The target was an HPt domain-containing protein from unclassified Elusimicrobiota, and the sequence used may be a single domain of it.

Target sequence: MDIAEKVLIQPDPEIRHLVDGYLENVRRDLGAVGRGLEAGDLQKARSVGHILKGTGASFDCGEITRLGGLLEEAAKSGDVAAARDRVQELAAYVLRIEVAPS

The starting design was a 90-residue helical minibinder: SDELEKKLKEKYREFMQAASNGNDSPADLRELVKELIEVAREVLKESGDEKVKKLAKKILKRLKKFMENHDDEFPPADIEELEELIKLLQ

Backbone model:
Amino acid sequence: MDIAEKVLIQPDPEIRHLVDGYLENVRRDLGAVGRGLEAGDLQKARSVGHILKGTGASFDCGEITRLGGLLEEAAKSGDVAAARDRVQELAAYVLRIEVAPS
Amino acid sequence: SDELEKKLKEKYREFMQAASNGNDSPADLRELVKELIEVAREVLKESGDEKVKKLAKKILKRLKKFMENHDDEFPPADIEELEELIKLLQ
Repeated sequence: MDIAEKVLIQPDPEIRHLVDGYLENVRRDLGAVGRGLEAGDLQKARSVGHILKGTGASFDCGEITRLGGLLEEAAKSGDVAAARDRVQELAAYVLRIEVAPS
Repeated sequence: SDELEKKLKEKYREFMQAASNGNDSPADLRELVKELIEVAREVLKESGDEKVKKLAKKILKRLKKFMENHDDEFPPADIEELEELIKLLQ
């Protein structure tokens, strides 16, 4: 397994303390999406993609915003394979995140 | 002015926590947006503190971007109101 390059983020100071909970929610939600996709169910992929598209940038996680939008689009188009790829990309990205020292 | 700054921070945190949680309804998020806008209006009306006005402006810009990414959940008039507040807070 490659040791992936770390991604340093700098969220707004006012919400910095929410980052760990946010990333935990993202991991939990991606797990639920993955399980749904195994059953051909895209409903969770659509709703999670929508949330990630709206929230990633606020935590300085722009890739979450981008991939979240793509996950939502894959779910809307019925593309399970693309949705699965987006989940894998999101999960890998989240593992790389570190909060920069303030 | 310390009370308005504290209220802004608390409402921003409350909104961001709700927005990042998959359990809140669109109606609940719209209510939090309204509350945050109302606090920003209080800042505009009552605060001469440039630091607090800058904070309100930053938060409203974040909120605007969120609403634009969720434009099916927010009336266009709400986004227009937010744009006006951002201009007024300079």

The site on the target comprised a loop from Asp12 to Ile15, the helical stretch from His17 to Asp29, and a second helical surface from His50 to Thr65. The binder approached it mainly with helices 1 and 3 and the loops following them. All structures and binding effects described here were computed, not measured. Each design added mutations to the running best, initially the starting design, and was compared with it. Mutations always refer to binder residues.

## Design 1

Arg62His + Glu73Arg was predicted to weaken binding greatly. Arg62, in helix 3, had formed a salt bridge with target Asp12, and the loop residue Glu73 had hydrogen-bonded to target His50. No reliable complex emerged. Shortening one side chain and reversing the other's charge could have disrupted either interaction, and the pair was dropped.

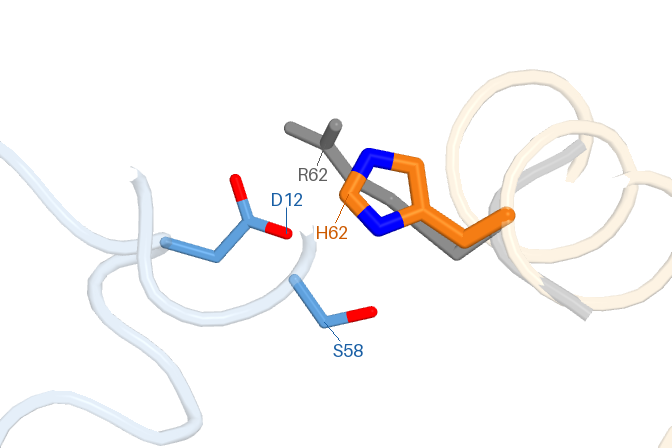
Arg62His near target Asp12 and Ser58, with the old side chain gray, the new one orange and target residues blue, as in all close-ups. Dashes in these pictures mark polar contacts in a single prediction; the text counts only contacts that most of the models share.

## Design 2

Ala19Leu + Lys65His gave a predicted gain and became the running best. In helix 1, Ala19 had only grazed target Ile51 and Thr55, whereas leucine rested against Thr55. In helix 3, His65 met target Ala57, where lysine had made no lasting contact. Binder Ser20 also gained contact with target Phe59 and a backbone hydrogen bond to Asn25, although binder His70 lost its hydrogen bond to target His50. Closer packing probably outweighed that loss, but neither mutation could be credited alone.

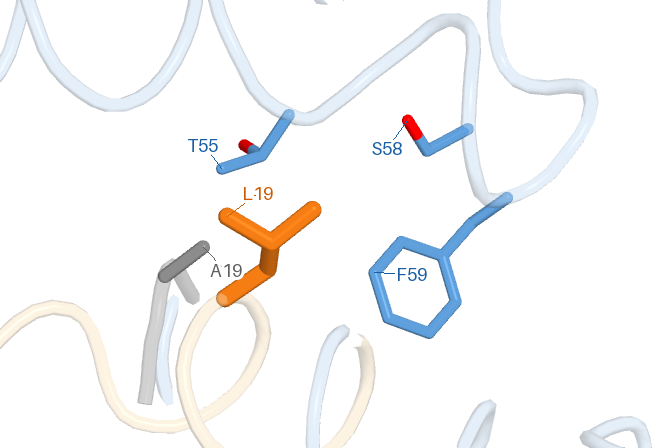
Ala19Leu beside target Thr55, Ser58 and Phe59.

## Design 3

Arg62Tyr + Phe66Thr, both in helix 3, was expected to hurt and was not kept. Tyr62 lay against target Ser58 but gave up the salt bridge to Asp12, while Thr66 only skimmed target Gly54, which phenylalanine had covered. Target Glu14 also traded its salt bridge with binder Lys58 for one with Arg13. Lost charge pairing and thinner packing were both plausible causes.

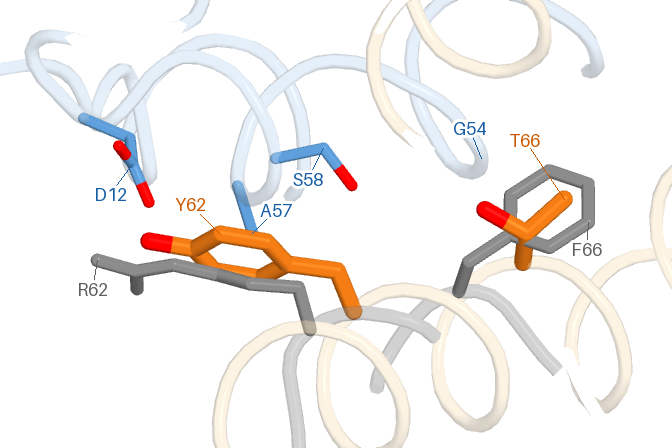
Arg62Tyr + Phe66Thr with target Asp12, Gly54, Ala57 and Ser58.

## Design 4

Tyr12Leu brought a large predicted loss and was discarded. Tyr12, in helix 1, had hydrogen-bonded to target Asp12 and nestled against Asp12, Glu14 and Ile15. With leucine, the binder could not be placed reliably. Since nothing else changed, this suggested that the target loop needed the ring, the hydroxyl or both.

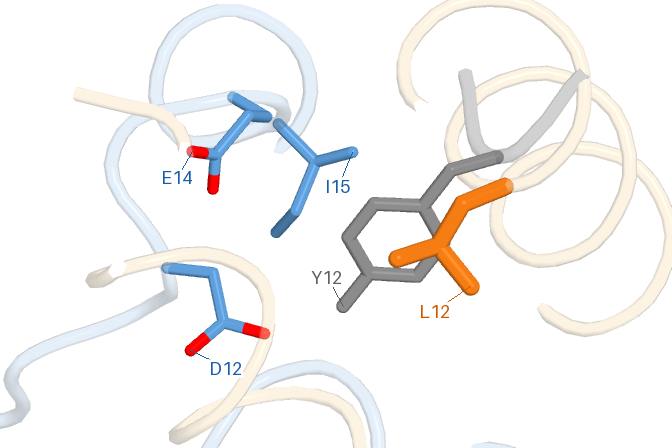
Tyr12Leu laid onto the earlier design's pose, with target Asp12, Glu14 and Ile15.

## Design 5

Met16Ala was predicted to strengthen binding, making this the running best. Met16, in helix 1, had touched target Ile15, Ser58 and Phe59. Alanine kept the two hydrophobic partners, and binder Leu19 now reached Phe59 as well. The smaller side chain may have let the helix settle more snugly against this patch.

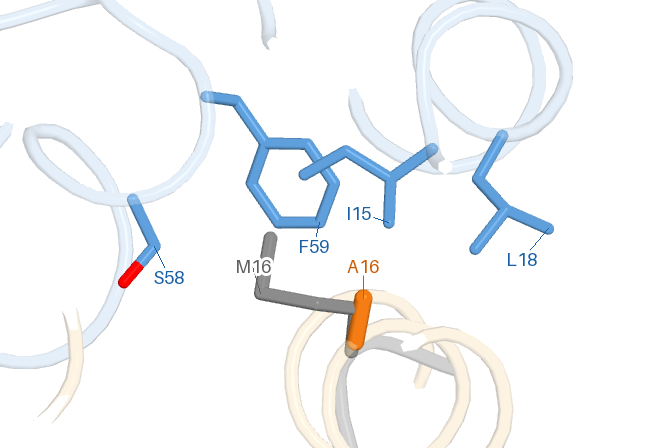
Met16Ala among target Ile15, Leu18, Ser58 and Phe59.

## Design 6

Tyr12Arg + Asp72Pro was expected to hurt badly, and the running best stood. The loop residue Asp72 had only brushed target His50, while Tyr12 had sat against the target's Asp12 loop. No dependable binding arrangement was found. Arginine could in principle pair with aspartate, but it lacks tyrosine's ring, and proline may also have distorted the binder loop.

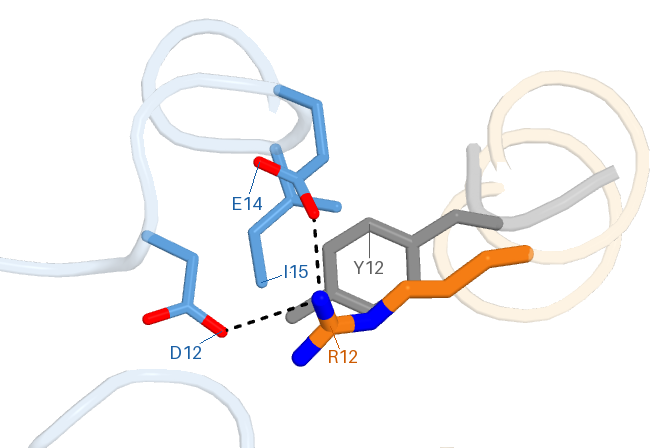
Tyr12Arg near target Asp12, Glu14 and Ile15.

## Design 7

For Lys9Tyr + Tyr12Asn, the predicted loss was large, so neither mutation was retained. Both original helix 1 residues had contacted target Glu14, and the variant had no trustworthy placement. Asparagine can hydrogen-bond but was probably too short to stand in for Tyr12, and Tyr9 removed a positive charge beside the acidic loop.

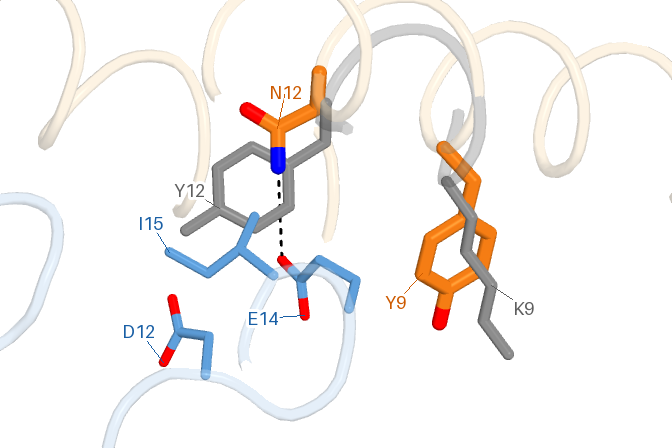
Lys9Tyr + Tyr12Asn with target Asp12, Glu14 and Ile15.

## Design 8

Lys9Arg + Leu55Phe was predicted to weaken binding sharply and was set aside. Arg9 added a salt bridge to target Glu14, and Phe55, in helix 3, pressed against that glutamate where leucine had hardly reached it. Binder Arg62 also gained a hydrogen bond to the target's Ala57 backbone. However, Glu14 lost its contact with binder Tyr12 and its salt bridge with Lys58, suggesting that the new side chains displaced more valuable partners.

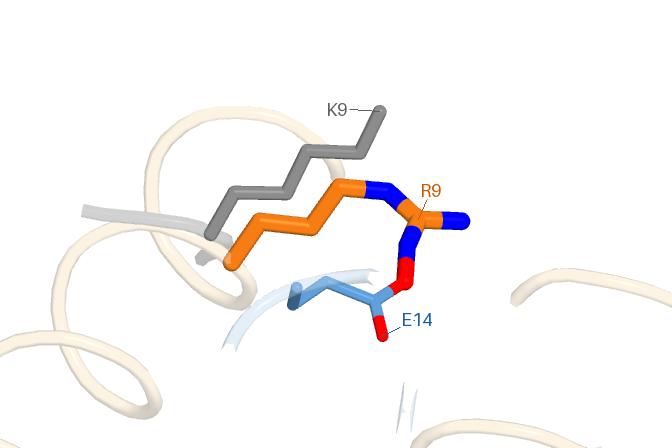
Lys9Arg beside target Glu14.

## Design 9

A large predicted loss followed Tyr12Phe + Ala16Val, which was rejected. The complex could not be modelled with confidence. Phenylalanine kept the ring but lacked the hydroxyl that had bonded to target Asp12, and branched valine may have crowded target Ile15 and Phe59, where alanine had fitted. The pairing left the hydroxyl's own contribution unresolved.

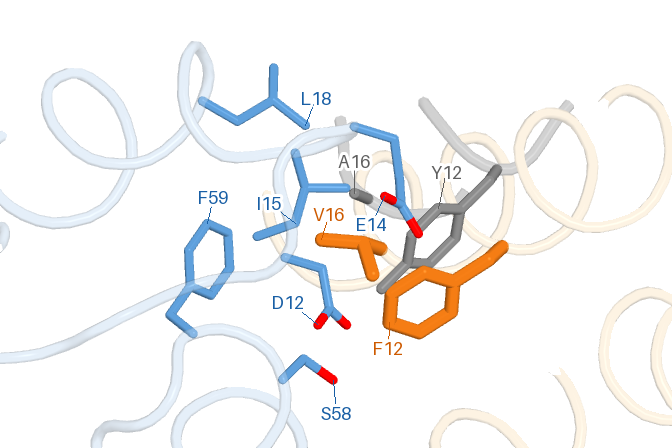
Tyr12Phe + Ala16Val with target Asp12, Glu14, Ile15 and Phe59.

## Design 10

Tyr12Leu, now in a binder carrying Ala16, was again expected to hurt greatly and was dropped. As before, replacing tyrosine's hydrogen bond to target Asp12 and its fit against Glu14 and Ile15 left no credible complex. The change at binder position 16 had apparently not made Tyr12 dispensable.

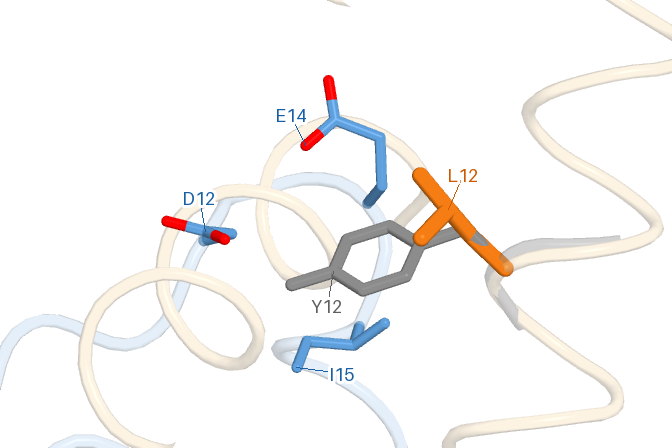
Tyr12Leu overlaid on the earlier design's pose, beside target Asp12, Glu14 and Ile15.

## Design 11

Arg62Lys was predicted to weaken binding, so arginine stayed. Lysine preserved the salt bridge to target Asp12 and added a hydrogen bond to the target's Ser58 backbone, but binder Lys58 lost its salt bridge to target Glu14. Positive charge alone seemed insufficient. Arginine's longer, broader side chain may have better supported the surrounding charge pairs.

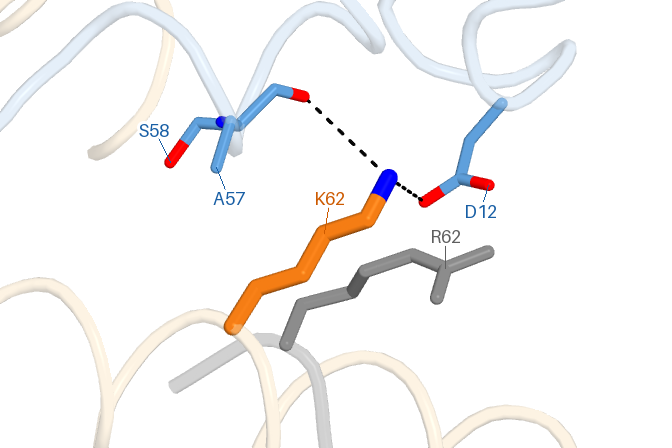
Arg62Lys near target Asp12, Ala57 and Ser58.

## Design 12

Gln17Ser + Gly22Leu was expected to help, and both mutations entered the running best. Ser17, in helix 1, touched target Leu18 just as glutamine had. In the following loop, Gly22 had scarcely reached target Ile51, whereas leucine settled among Tyr22, Asn25, Val26, Asp29 and Ile51. Filling this partly hydrophobic patch was the likelier explanation, although neither mutation was tried alone.

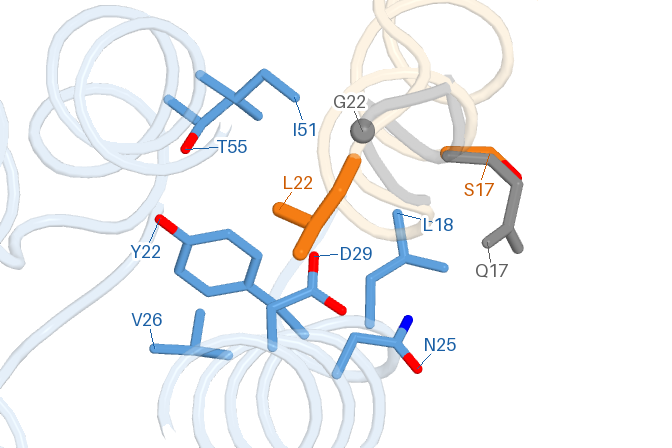
Gln17Ser + Gly22Leu with target Leu18, Tyr22, Asn25, Val26, Asp29 and Ile51.

## Design 13

Leu22Phe + Leu89Ile left predicted binding essentially unchanged, and the running best was kept. Phe22 retained leucine's contacts and extended to target Leu52, while binder position 89, in helix 4, made no consistent target contact with either residue. The patch appeared to accept an aromatic ring without rewarding the extra bulk.

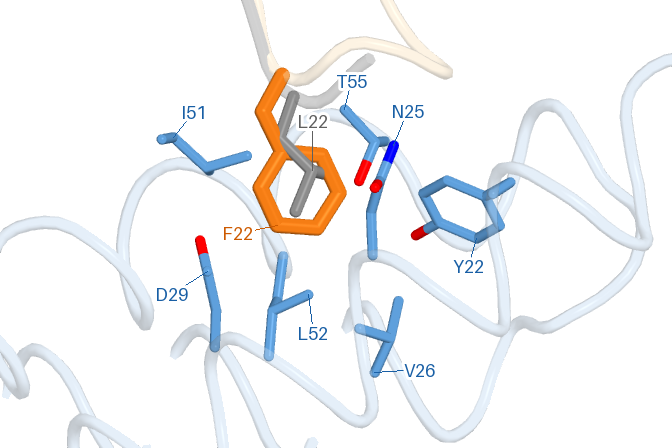
Leu22Phe among target Tyr22, Asn25, Val26, Asp29, Ile51 and Leu52.

## Design 14

Lys9Tyr + Ser20Trp produced a large predicted loss and went no further. Ser20, in helix 1, had fitted against target Tyr22 and Phe59, with a backbone hydrogen bond to Asn25. The variant's placement was unreliable. Tryptophan may have been too big for that space, but Tyr9, replacing the lysine beside target Glu14, had also featured in an earlier predicted loss.

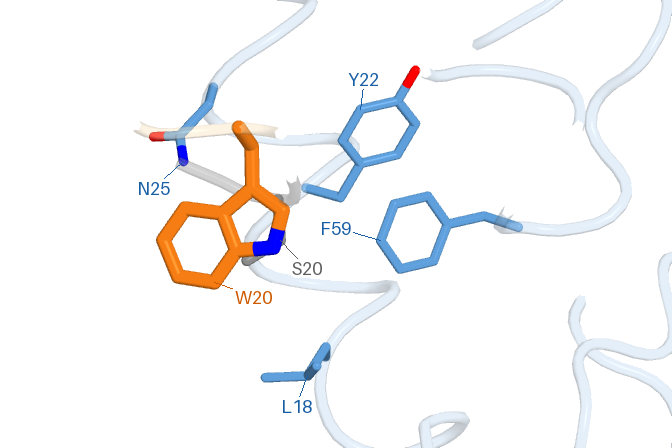
Ser20Trp laid onto the earlier design's pose, with target Leu18, Tyr22, Asn25 and Phe59.

## Design 15

Lys58Arg + Arg62Lys was expected to hurt severely and was not adopted. In helix 3, Lys58 had formed salt bridges with target Asp12 and Glu14, and Arg62 with Asp12. The swap preserved the charge yet yielded no convincing complex. Because Arg62Lys alone had cost less in an earlier background, side-chain shape probably mattered at position 58 too.

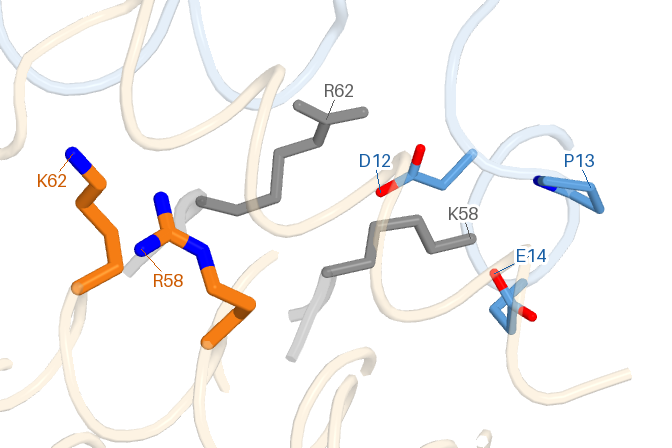
Lys58Arg + Arg62Lys overlaid on the earlier design's pose, near target Asp12, Pro13 and Glu14.

## Design 16

Leu19Thr + Arg62Asn was predicted to weaken binding substantially, and both were discarded. Thr19 only brushed target Thr55 and Phe59, which leucine had covered. Asn62 hydrogen-bonded to the target's Ser58 backbone but lost the salt bridge to Asp12. Target Glu14 also lost its salt bridge with binder Lys58 and its backbone hydrogen bond with Arg13. The shorter side chains seemed to loosen both the hydrophobic and the charged parts of the interface.

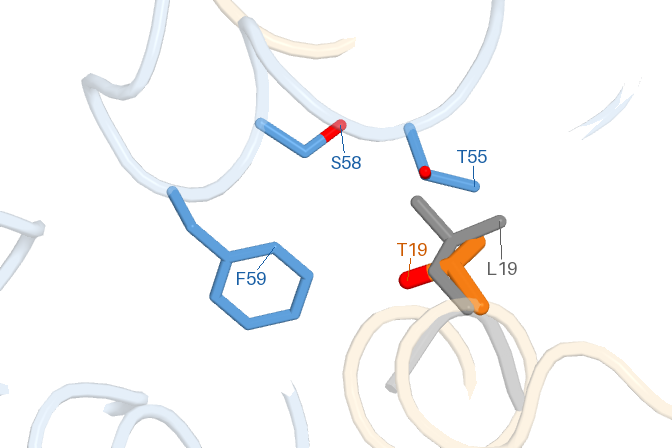
Leu19Thr beside target Thr55, Ser58 and Phe59.

## Design 17

With Tyr12Arg + Asn21Phe, there was a large predicted loss, leaving the running best in place. Asn21, at the end of helix 1, had made only glancing contact with target Asn25. No reliable complex was obtained, as with every other replacement of Tyr12. Losing tyrosine's hold on the target's Asp12 loop was therefore the likelier cause, though Phe21 may have contributed.

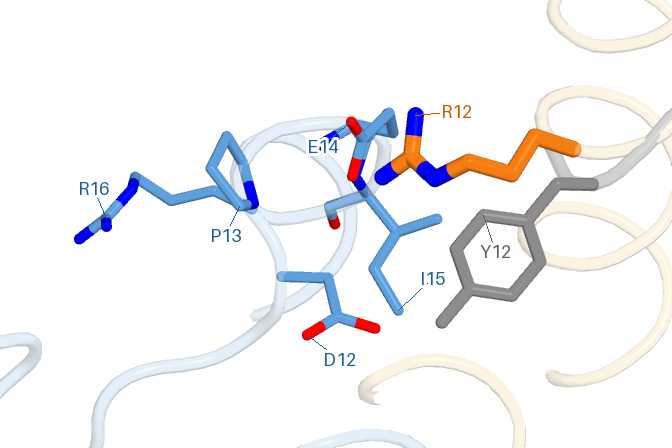
Tyr12Arg laid onto the earlier design's pose, with target Asp12, Glu14, Ile15 and Arg16.

## Design 18

Leu22Ile + Asn69Gln was expected to hurt and was not carried forward. Ile22 kept only a faint contact with target Ile51 and lost Tyr22, Asn25, Val26 and Asp29. Gln69, in helix 3, added target Gly54 to its contact with Lys53, and binder Asn21 and His70 gained hydrogen bonds to target Asn25 and His50, respectively. These apparently did not compensate. Isoleucine branches close to the backbone, which may have kept it from reaching as leucine and phenylalanine did.

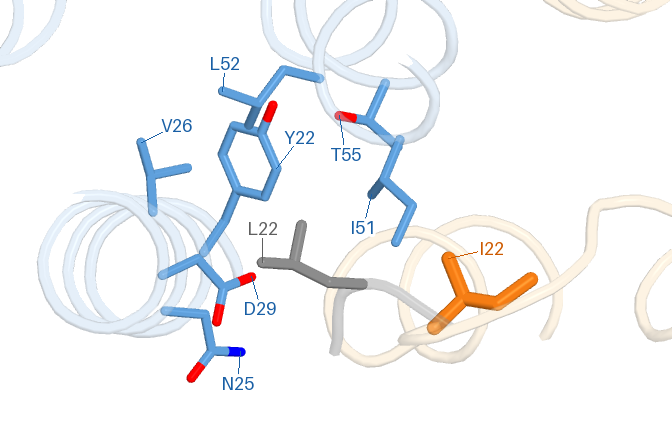
Leu22Ile with target Tyr22, Asn25, Val26, Asp29 and Ile51.

## What the predictions favored

Design 12 was the overall best, carrying Met16Ala + Gln17Ser + Ala19Leu + Gly22Leu + Lys65His. Its interface was modelled with confidence, and it was predicted to bind far more strongly than the starting design.

Final sequence: SDELEKKLKEKYREFASALSNLNDSPADLRELVKELIEVAREVLKESGDEKVKKLAKKILKRLKHFMENHDDEFPPADIEELEELIKLLQ

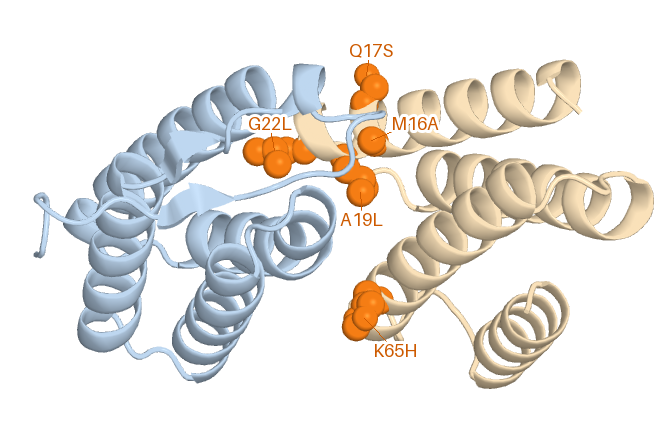
The whole final complex, with the target pale blue, the binder pale orange and side chains that differ from the start as orange spheres.

At the target's acidic loop, the predictions favored binder Tyr12 hydrogen-bonded to Asp12, Lys58 paired with Asp12 and Glu14, and Arg62 paired with Asp12. Against target Ile15, Thr55 and Phe59, they favored a small alanine at binder position 16 and the longer, hydrophobic leucine at 19, with a small serine retained at 20. The patch around target Tyr22, Val26 and Ile51 suited leucine or phenylalanine at binder position 22. The case for Ser17 and His65 was less clear, since neither was tested alone and His65 had no steady contact in the final complex.

The predictions argued against replacing binder Tyr12 or Arg62, even with similar residues, and against crowding target Glu14 at the expense of its salt bridge with binder Lys58. Designs with valine at binder position 16, threonine at 19, tryptophan at 20 or isoleucine at 22 were also disfavored, although each carried a second mutation.